User: The target is a bacterial thioesterase, or possibly one domain of it: MFDDAAYHMLYSVFGWTGSSDNENRIAWADVQHTIDYKAEVSAGDILEIEAKLTKIGNKSITIYYEMKNIGNNEVAATLQVISVLFDLQTRESVVISEDLKDLASKHFR

The starting design is a nanobody: QVQLVESGGGLVQPGRSLRLSCAASGYILSNGLIAWYRQAPGKQRELVASIFGNFPPYYADSVKGRFTISRDNGKNTVYLQMNSLKPEDTAVYYCNVALINYWGQGTQVTVSS

Folding the sequences together gives this model.
Amino acid sequence: MFDDAAYHMLYSVFGWTGSSDNENRIAWADVQHTIDYKAEVSAGDILEIEAKLTKIGNKSITIYYEMKNIGNNEVAATLQVISVLFDLQTRESVVISEDLKDLASKHFR
Amino acid sequence: QVQLVESGGGLVQPGRSLRLSCAASGYILSNGLIAWYRQAPGKQRELVASIFGNFPPYYADSVKGRFTISRDNGKNTVYLQMNSLKPEDTAVYYCNVALINYWGQGTQVTVSS
Repeated sequence: MFDDAAYHMLYSVFGWTGSSDNENRIAWADVQHTIDYKAEVSAGDILEIEAKLTKIGNKSITIYYEMKNIGNNEVAATLQVISVLFDLQTRESVVISEDLKDLASKHFR
Repeated sequence: QVQLVESGGGLVQPGRSLRLSCAASGYILSNGLIAWYRQAPGKQRELVASIFGNFPPYYADSVKGRFTISRDNGKNTVYLQMNSLKPEDTAVYYCNVALINYWGQGTQVTVSS
């Protein structure tokens, strides 16, 4: 049984990448989430999330998250998020600049 | 309509501290990947630190343990706390909003005895 707390943590990380308060014209739009539930999480467990960039494409990034239970060092869940850079006014995807690719590859490693 | 204003640079002695500010208007910094870069005379611009949402910040090896990036969403401002400054930290420091490839005009930091 997967705990509501684990859902809240995954949703908080996911909401961050998608930017729910987006007054900006250019933003990330999450286009795919893949969640794999590995182990049960009980109330009171302490969870940590590790993240890394696994792919950077022409208009997208893929970030992989691992949620670990600190008490037993088990992976509780994994989340893969694919996000596309989007112009919200034209409703078209946008090519990721070379500067953004470089920064993202460093920041998310 | 986007504006980034860097401030907080100056002349300081080695070992001292400075805090840089990058205040934004026309862009909400909490939604973005925000970076500090620096450029010393005659050198290429280099990434110093970056912040994105609740992700751990990134720091270049040359500044790890000395510099701290942070964000105040209420003021729409990103900070770079620079401790234990060295002469090699002398540069113009730029704030960058990566998603829109927008740069401030920079603030000079000079570390000299």

How does it sit?

Reply: The structures and binding changes here are all computed, not measured. Numbering runs sequentially along each chain, without an antibody scheme.

The binder's Leu33, Ala35, Leu47, Ser50 and Tyr58 gather around the target's helical stretch at Leu103 and His107. In CDR2, Phe52 touches target Trp16, His107 and Phe108, while Phe55 reaches strand residues including Ala51 and Ile63. CDR3 rests on target Ile26 and Trp28, and CDR1 meets the target's loop at Asn24.

User: The binder's Ile28, in CDR1, makes a backbone hydrogen bond with target Asn24. How does I28T affect binding?

Reply: It doesn't, really, in the prediction. Thr28 only grazes Asn24, and binder Phe55 loses touch with target Ile63. Those contacts seem dispensable here, and the starting design remains the running best.

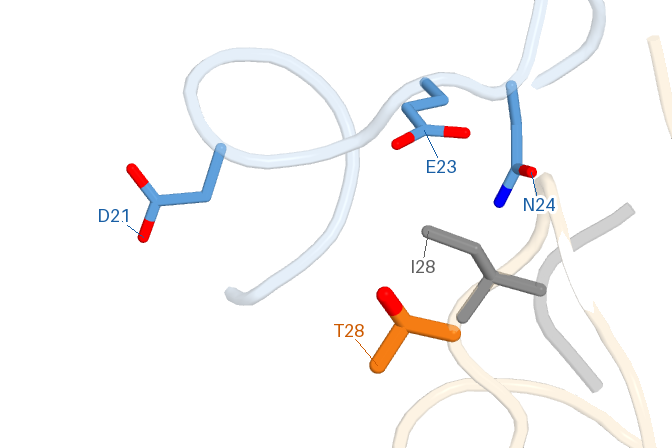
I28T near target Asp21, Glu23 and Asn24, with the old side chain gray, the new one orange and target residues blue. In every panel, a dashed line is a polar contact in that particular model; the text follows the consensus of the predictions, so the two can differ.

User: The next step is I28T/P57T, also replacing CDR2's Pro57, which brushes target His107. Is the interaction likely to be reinforced?

Reply: No, likely left as is. The binder shifts, Thr28 has no consistent target contact, and Thr57 still only brushes His107. Both positions appear peripheral, and neither mutation is kept.

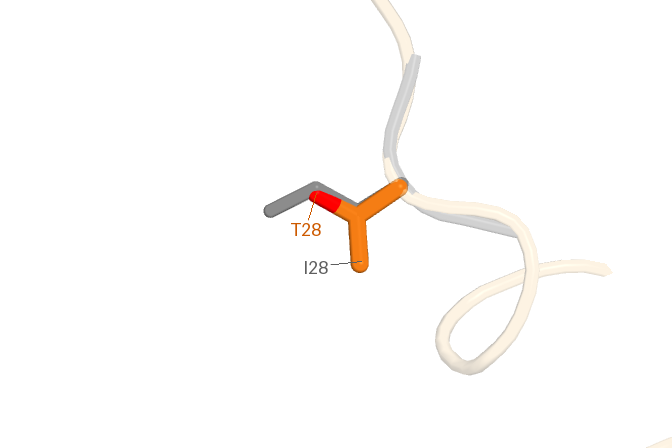
I28T with the old binder laid onto the new pose, and no target residue close enough to draw.

User: Ser50, in CDR2, hydrogen-bonds to target His107. Claim: the S50L variant and the running best bind about equally. True or false?

Reply: False; the variant is predicted to bind worse. It has no reliable placement on the target. Leucine's side chain cannot hydrogen-bond, and perhaps nothing compensates in this setting. The starting design stays.

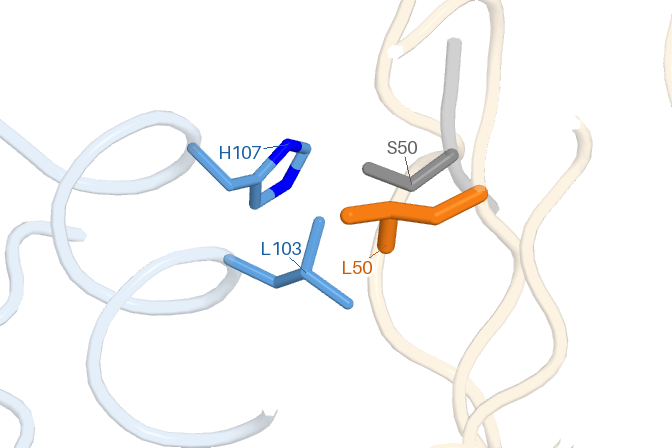
S50L beside target Leu103 and His107.

User: S50L/L99E changes that same serine along with CDR3's Leu99, which lies against target Trp28. Would it hurt how the binder sticks?

Reply: No, it should help, and by a lot. The binder repositions, with Leu50 against target Leu103, Lys106 and His107. Glu99 hydrogen-bonds to target Trp28 and contacts both it and Leu85. Binder Tyr27 gains a hydrogen bond to target Ile26's backbone, and binder Leu33 trades His107 for Leu100 and Ala104.

Glutamate may anchor a pose in which Leu50 fits. Since S50L alone fares worse, L99E matters to the pair, though it is untested alone. This becomes the running best.

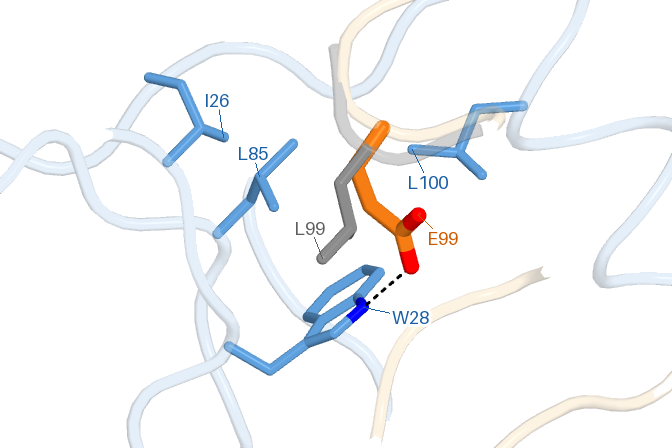
L99E among target Ile26, Trp28, Leu85 and Leu100.

User: CDR2's Phe52 now touches target Trp28, Ile61 and His107. True or false: with F52H, the binder no longer binds as well as the running best.

Reply: True, predicted binding is much weaker. The pose changes, His52 meets target Trp16 instead, and binder Tyr27 loses its hydrogen bond. A smaller, more polar ring probably suits this largely nonpolar patch poorly. Phe52 stays.

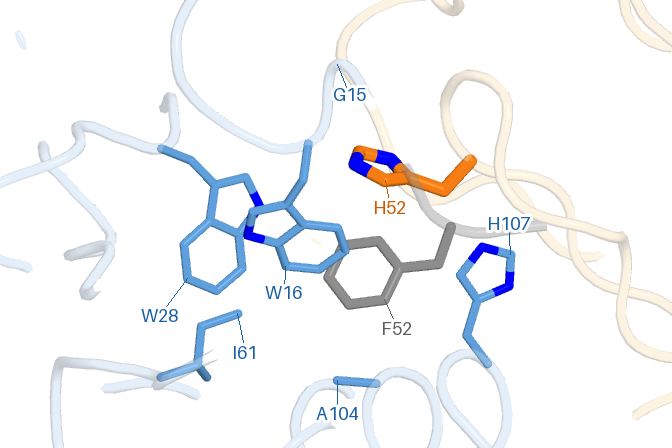
F52H with target Gly15, Trp16, Trp28, Ile61, Ala104 and His107.

User: Binder Glu99 has that hydrogen bond to target Trp28 and also touches Leu85. What does E99N do to binding?

Reply: It lowers predicted binding sharply, leaving no trustworthy pose. Asparagine can hydrogen-bond, but it is shorter and uncharged, and either difference could matter. Glu99 is retained.

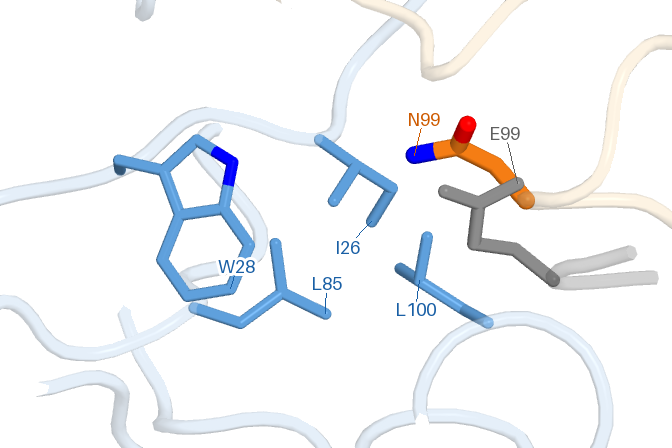
E99N near target Ile26, Trp28, Leu85 and Leu100.

User: Binder Leu50 sits against target Leu103, Lys106 and His107. Is L50Q likely to reinforce the interaction?

Reply: No, likely badly undermined. There is no dependable pose to inspect. Although polar serine serves in the starting arrangement, the newer one seems to favor a nonpolar side chain against the helix, so Leu50 stays.

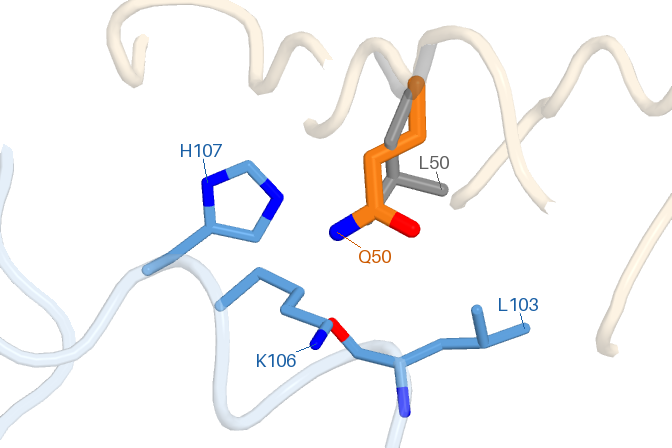
L50Q laid onto the earlier design's pose, beside target Leu103, Lys106 and His107.

User: E99D shortens the binder's acidic side chain that contacts target Trp28 and Leu85. My claim is that this variant and the running best bind about equally. True or false?

Reply: False; the variant is expected to bind far worse, and its placement is uncertain. Aspartate keeps the charge, so charge alone seems insufficient. Glutamate's extra methylene may be needed to reach Trp28, and the running best stands.

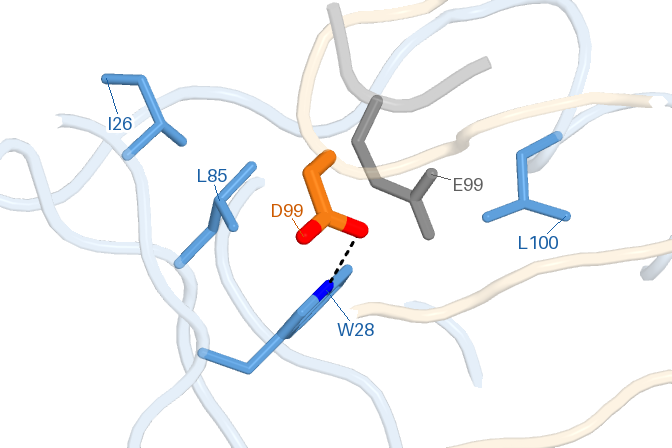
E99D alongside target Ile26, Trp28, Leu85 and Leu100.

User: In CDR2, Phe55 touches target Ala51, Lys52, Leu53, Ile63 and His107, while Tyr58 touches Lys106. Would F55M/Y58Q hurt?

Reply: Yes, it's predicted to hurt considerably. The binder moves, with Met55 keeping only target Ala51, Leu53 and Ile63, and Gln58 meeting Phe108. Binder Phe52 also loses target His107. Replacing both rings with flexible chains may loosen CDR2's fit, but neither mutation can be singled out. Both are dropped.

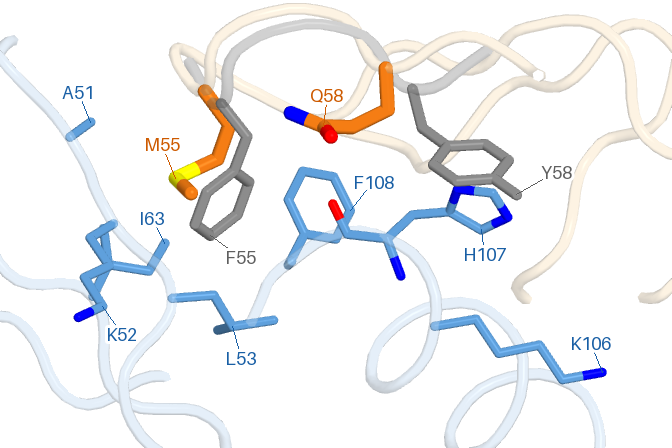
F55M/Y58Q with target Ala51, Lys52, Leu53, Ile63, Lys106, His107 and Phe108.

User: E99M puts methionine where the binder's glutamate meets target Trp28 and Leu85. True or false: it binds less well than the running best.

Reply: True, far less well by prediction, with no convincing pose. Methionine has similar reach but is uncharged and a poor hydrogen-bond acceptor. Taken with leucine, asparagine and aspartate, this suggests the position needs length and a strong acceptor together. Glu99 remains.

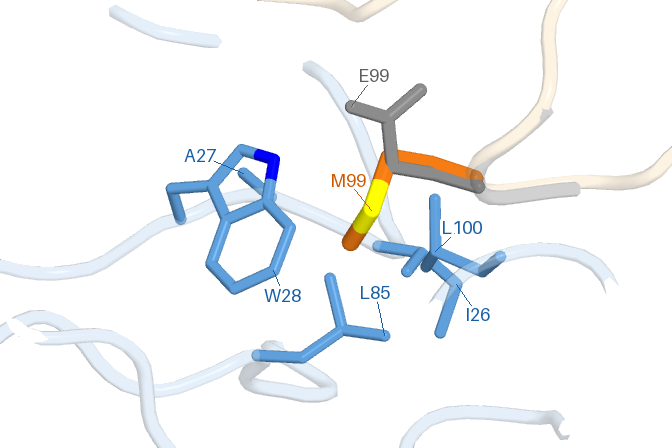
E99M laid onto the earlier design's pose, near target Ile26, Ala27, Trp28, Leu85 and Leu100.

User: Binder Ile28 still has its backbone hydrogen bond with target Asn24. How is binding affected by I28N?

Reply: Very negatively, according to the prediction, and no pose is reliable. The contacts don't explain this, since threonine is tolerated in the starting design despite losing that bond. Asparagine might disturb CDR1's shape. It is not kept.

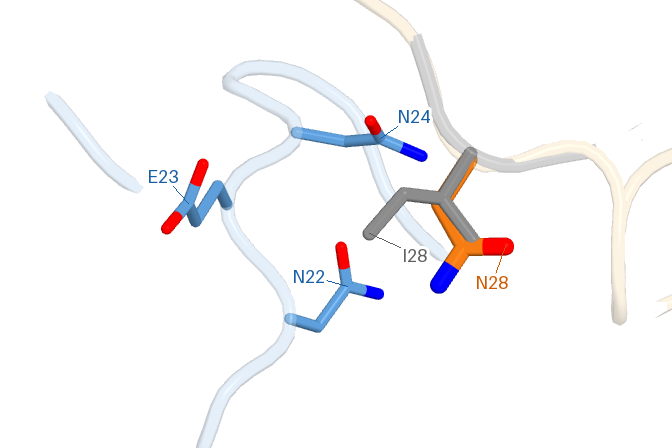
I28N laid onto the earlier design's pose, by target Asn22, Glu23 and Asn24.

User: And I28L, at the same binder position by target Asn24? Is that likely to strengthen the interaction?

Reply: No, it likely stays about the same. Leu28 preserves the backbone hydrogen bond, though binder Leu50 loses target His107. Leucine's similar size and nonpolar character plausibly leave CDR1 undisturbed. The running best keeps Ile28.

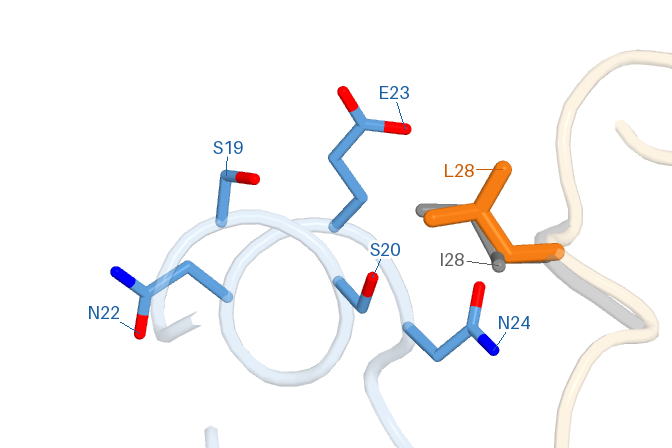
I28L near target Ser19, Ser20, Asn22, Glu23 and Asn24.

User: F55L changes the binder ring lying against target Ala51, Lys52, Leu53, Ile63 and His107. Claim: variant and running best bind about equally. True or false?

Reply: False; the variant has better predicted binding. Leu55 keeps the same partners, and the binder's framework Leu47 gains target Lys106. The contacts say little about why, though a compact, branched side chain may fit these strands more comfortably. F55L joins the running best.

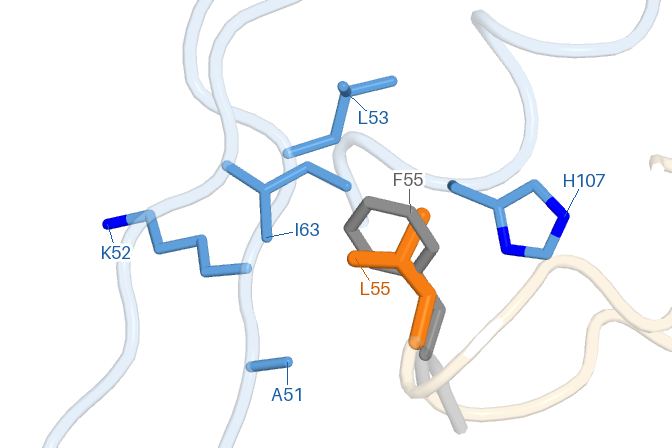
F55L among target Ala51, Lys52, Leu53, Ile63 and His107.

User: Binder Phe52 still contacts target Trp28, Ile61 and His107. Would F52R weaken the binder's hold?

Reply: Yes, it's predicted to weaken it greatly. Arg52 retains only His107, and binder Tyr27 loses its hydrogen bond to target Ile26. As with histidine, a more polar replacement gives up Trp28 and Ile61, suggesting that hydrophobic packing matters here. Phe52 is kept.

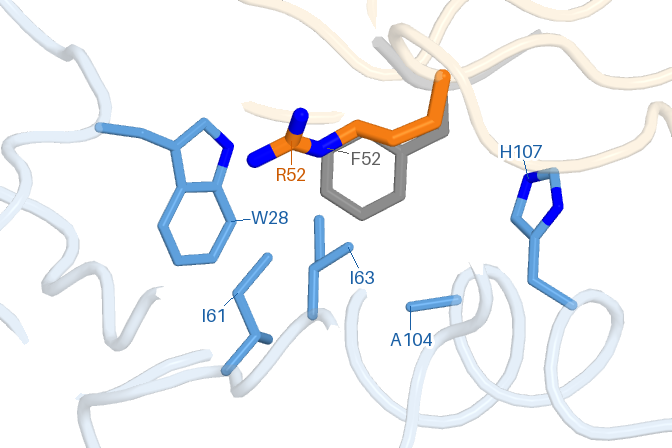
F52R with target Trp28, Ile61, Ile63, Ala104 and His107.

User: CDR2's Gly53 makes no lasting target contact. True or false: with G53F, the binder falls short of the running best.

Reply: False; it is predicted to bind better. Phe53 settles against target Trp28, Ile61, Ile63 and Ser83, apparently covering a mostly hydrophobic strand surface that glycine cannot fill. Binder Leu33 and Leu50 gain target Phe108, while Leu33 loses Ala104, and binder Leu47 trades Leu103 and Lys106 for His107. G53F is carried forward.

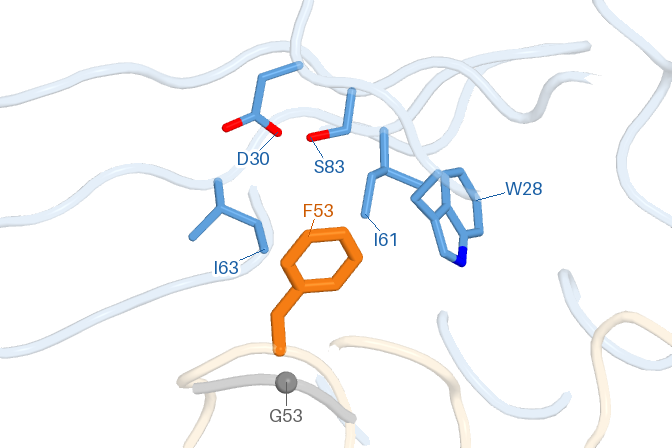
G53F beside target Trp28, Asp30, Ile61, Ile63 and Ser83.

User: CDR1's Leu33 touches target Leu100, Leu103 and Phe108. How does L33F affect binding?

Reply: Hardly at all, as modelled. Phe33 keeps those partners and adds Ala104, but binder Tyr27 loses its hydrogen bond, Leu47 loses target His107, and Phe53 loses target Ser83. The gains and losses may cancel, and Leu33 stays.

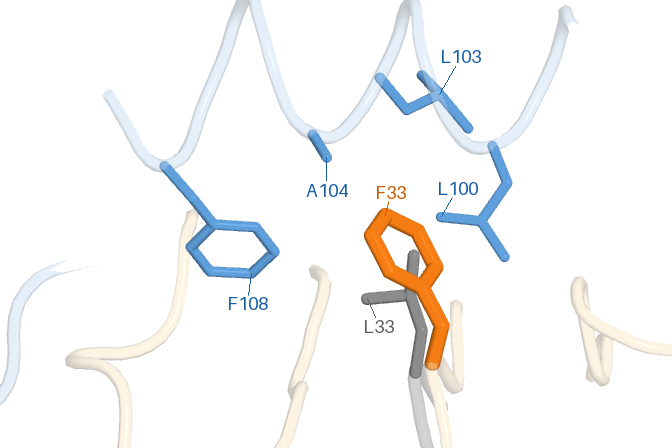
L33F among target Leu100, Leu103, Ala104 and Phe108.

User: Which design is best overall?

Reply: The one carrying S50L/G53F/F55L/L99E, which has a confidently modelled interface and far better predicted binding than the start: QVQLVESGGGLVQPGRSLRLSCAASGYILSNGLIAWYRQAPGKQRELVALIFFNLPPYYADSVKGRFTISRDNGKNTVYLQMNSLKPEDTAVYYCNVAEINYWGQGTQVTVSS

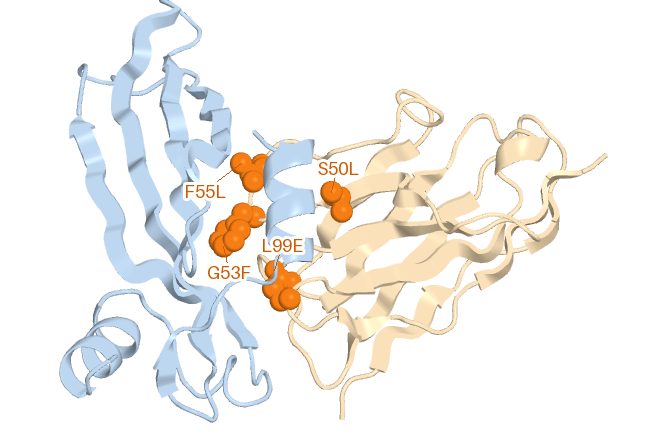
The whole final complex, with the target pale blue, the binder pale orange and side chains that differ from the start as orange spheres.

User: So what does this target want from a binder?

Reply: The predictions favor broad hydrophobic coverage with a well-placed polar anchor. On the target's strands, binder Phe52 and Phe53 cover Trp28 and Ile61, while a compact leucine at binder position 55 suits Ala51, Leu53 and Ile63. The target's helical face, from Leu100 to Phe108, takes nonpolar side chains at binder positions 33 and 50, with no gain from enlarging Leu33. The anchor is binder Glu99, hydrogen-bonded to target Trp28, and Leu50 is favored only in its company.

The predictions disfavor shortening that glutamate or making it nonpolar, putting histidine or arginine at binder position 52, glutamine at 50, or methionine at 55 together with glutamine at 58. Binder position 28, by the target's loop, tolerates threonine or leucine without benefit, but asparagine is one to avoid there.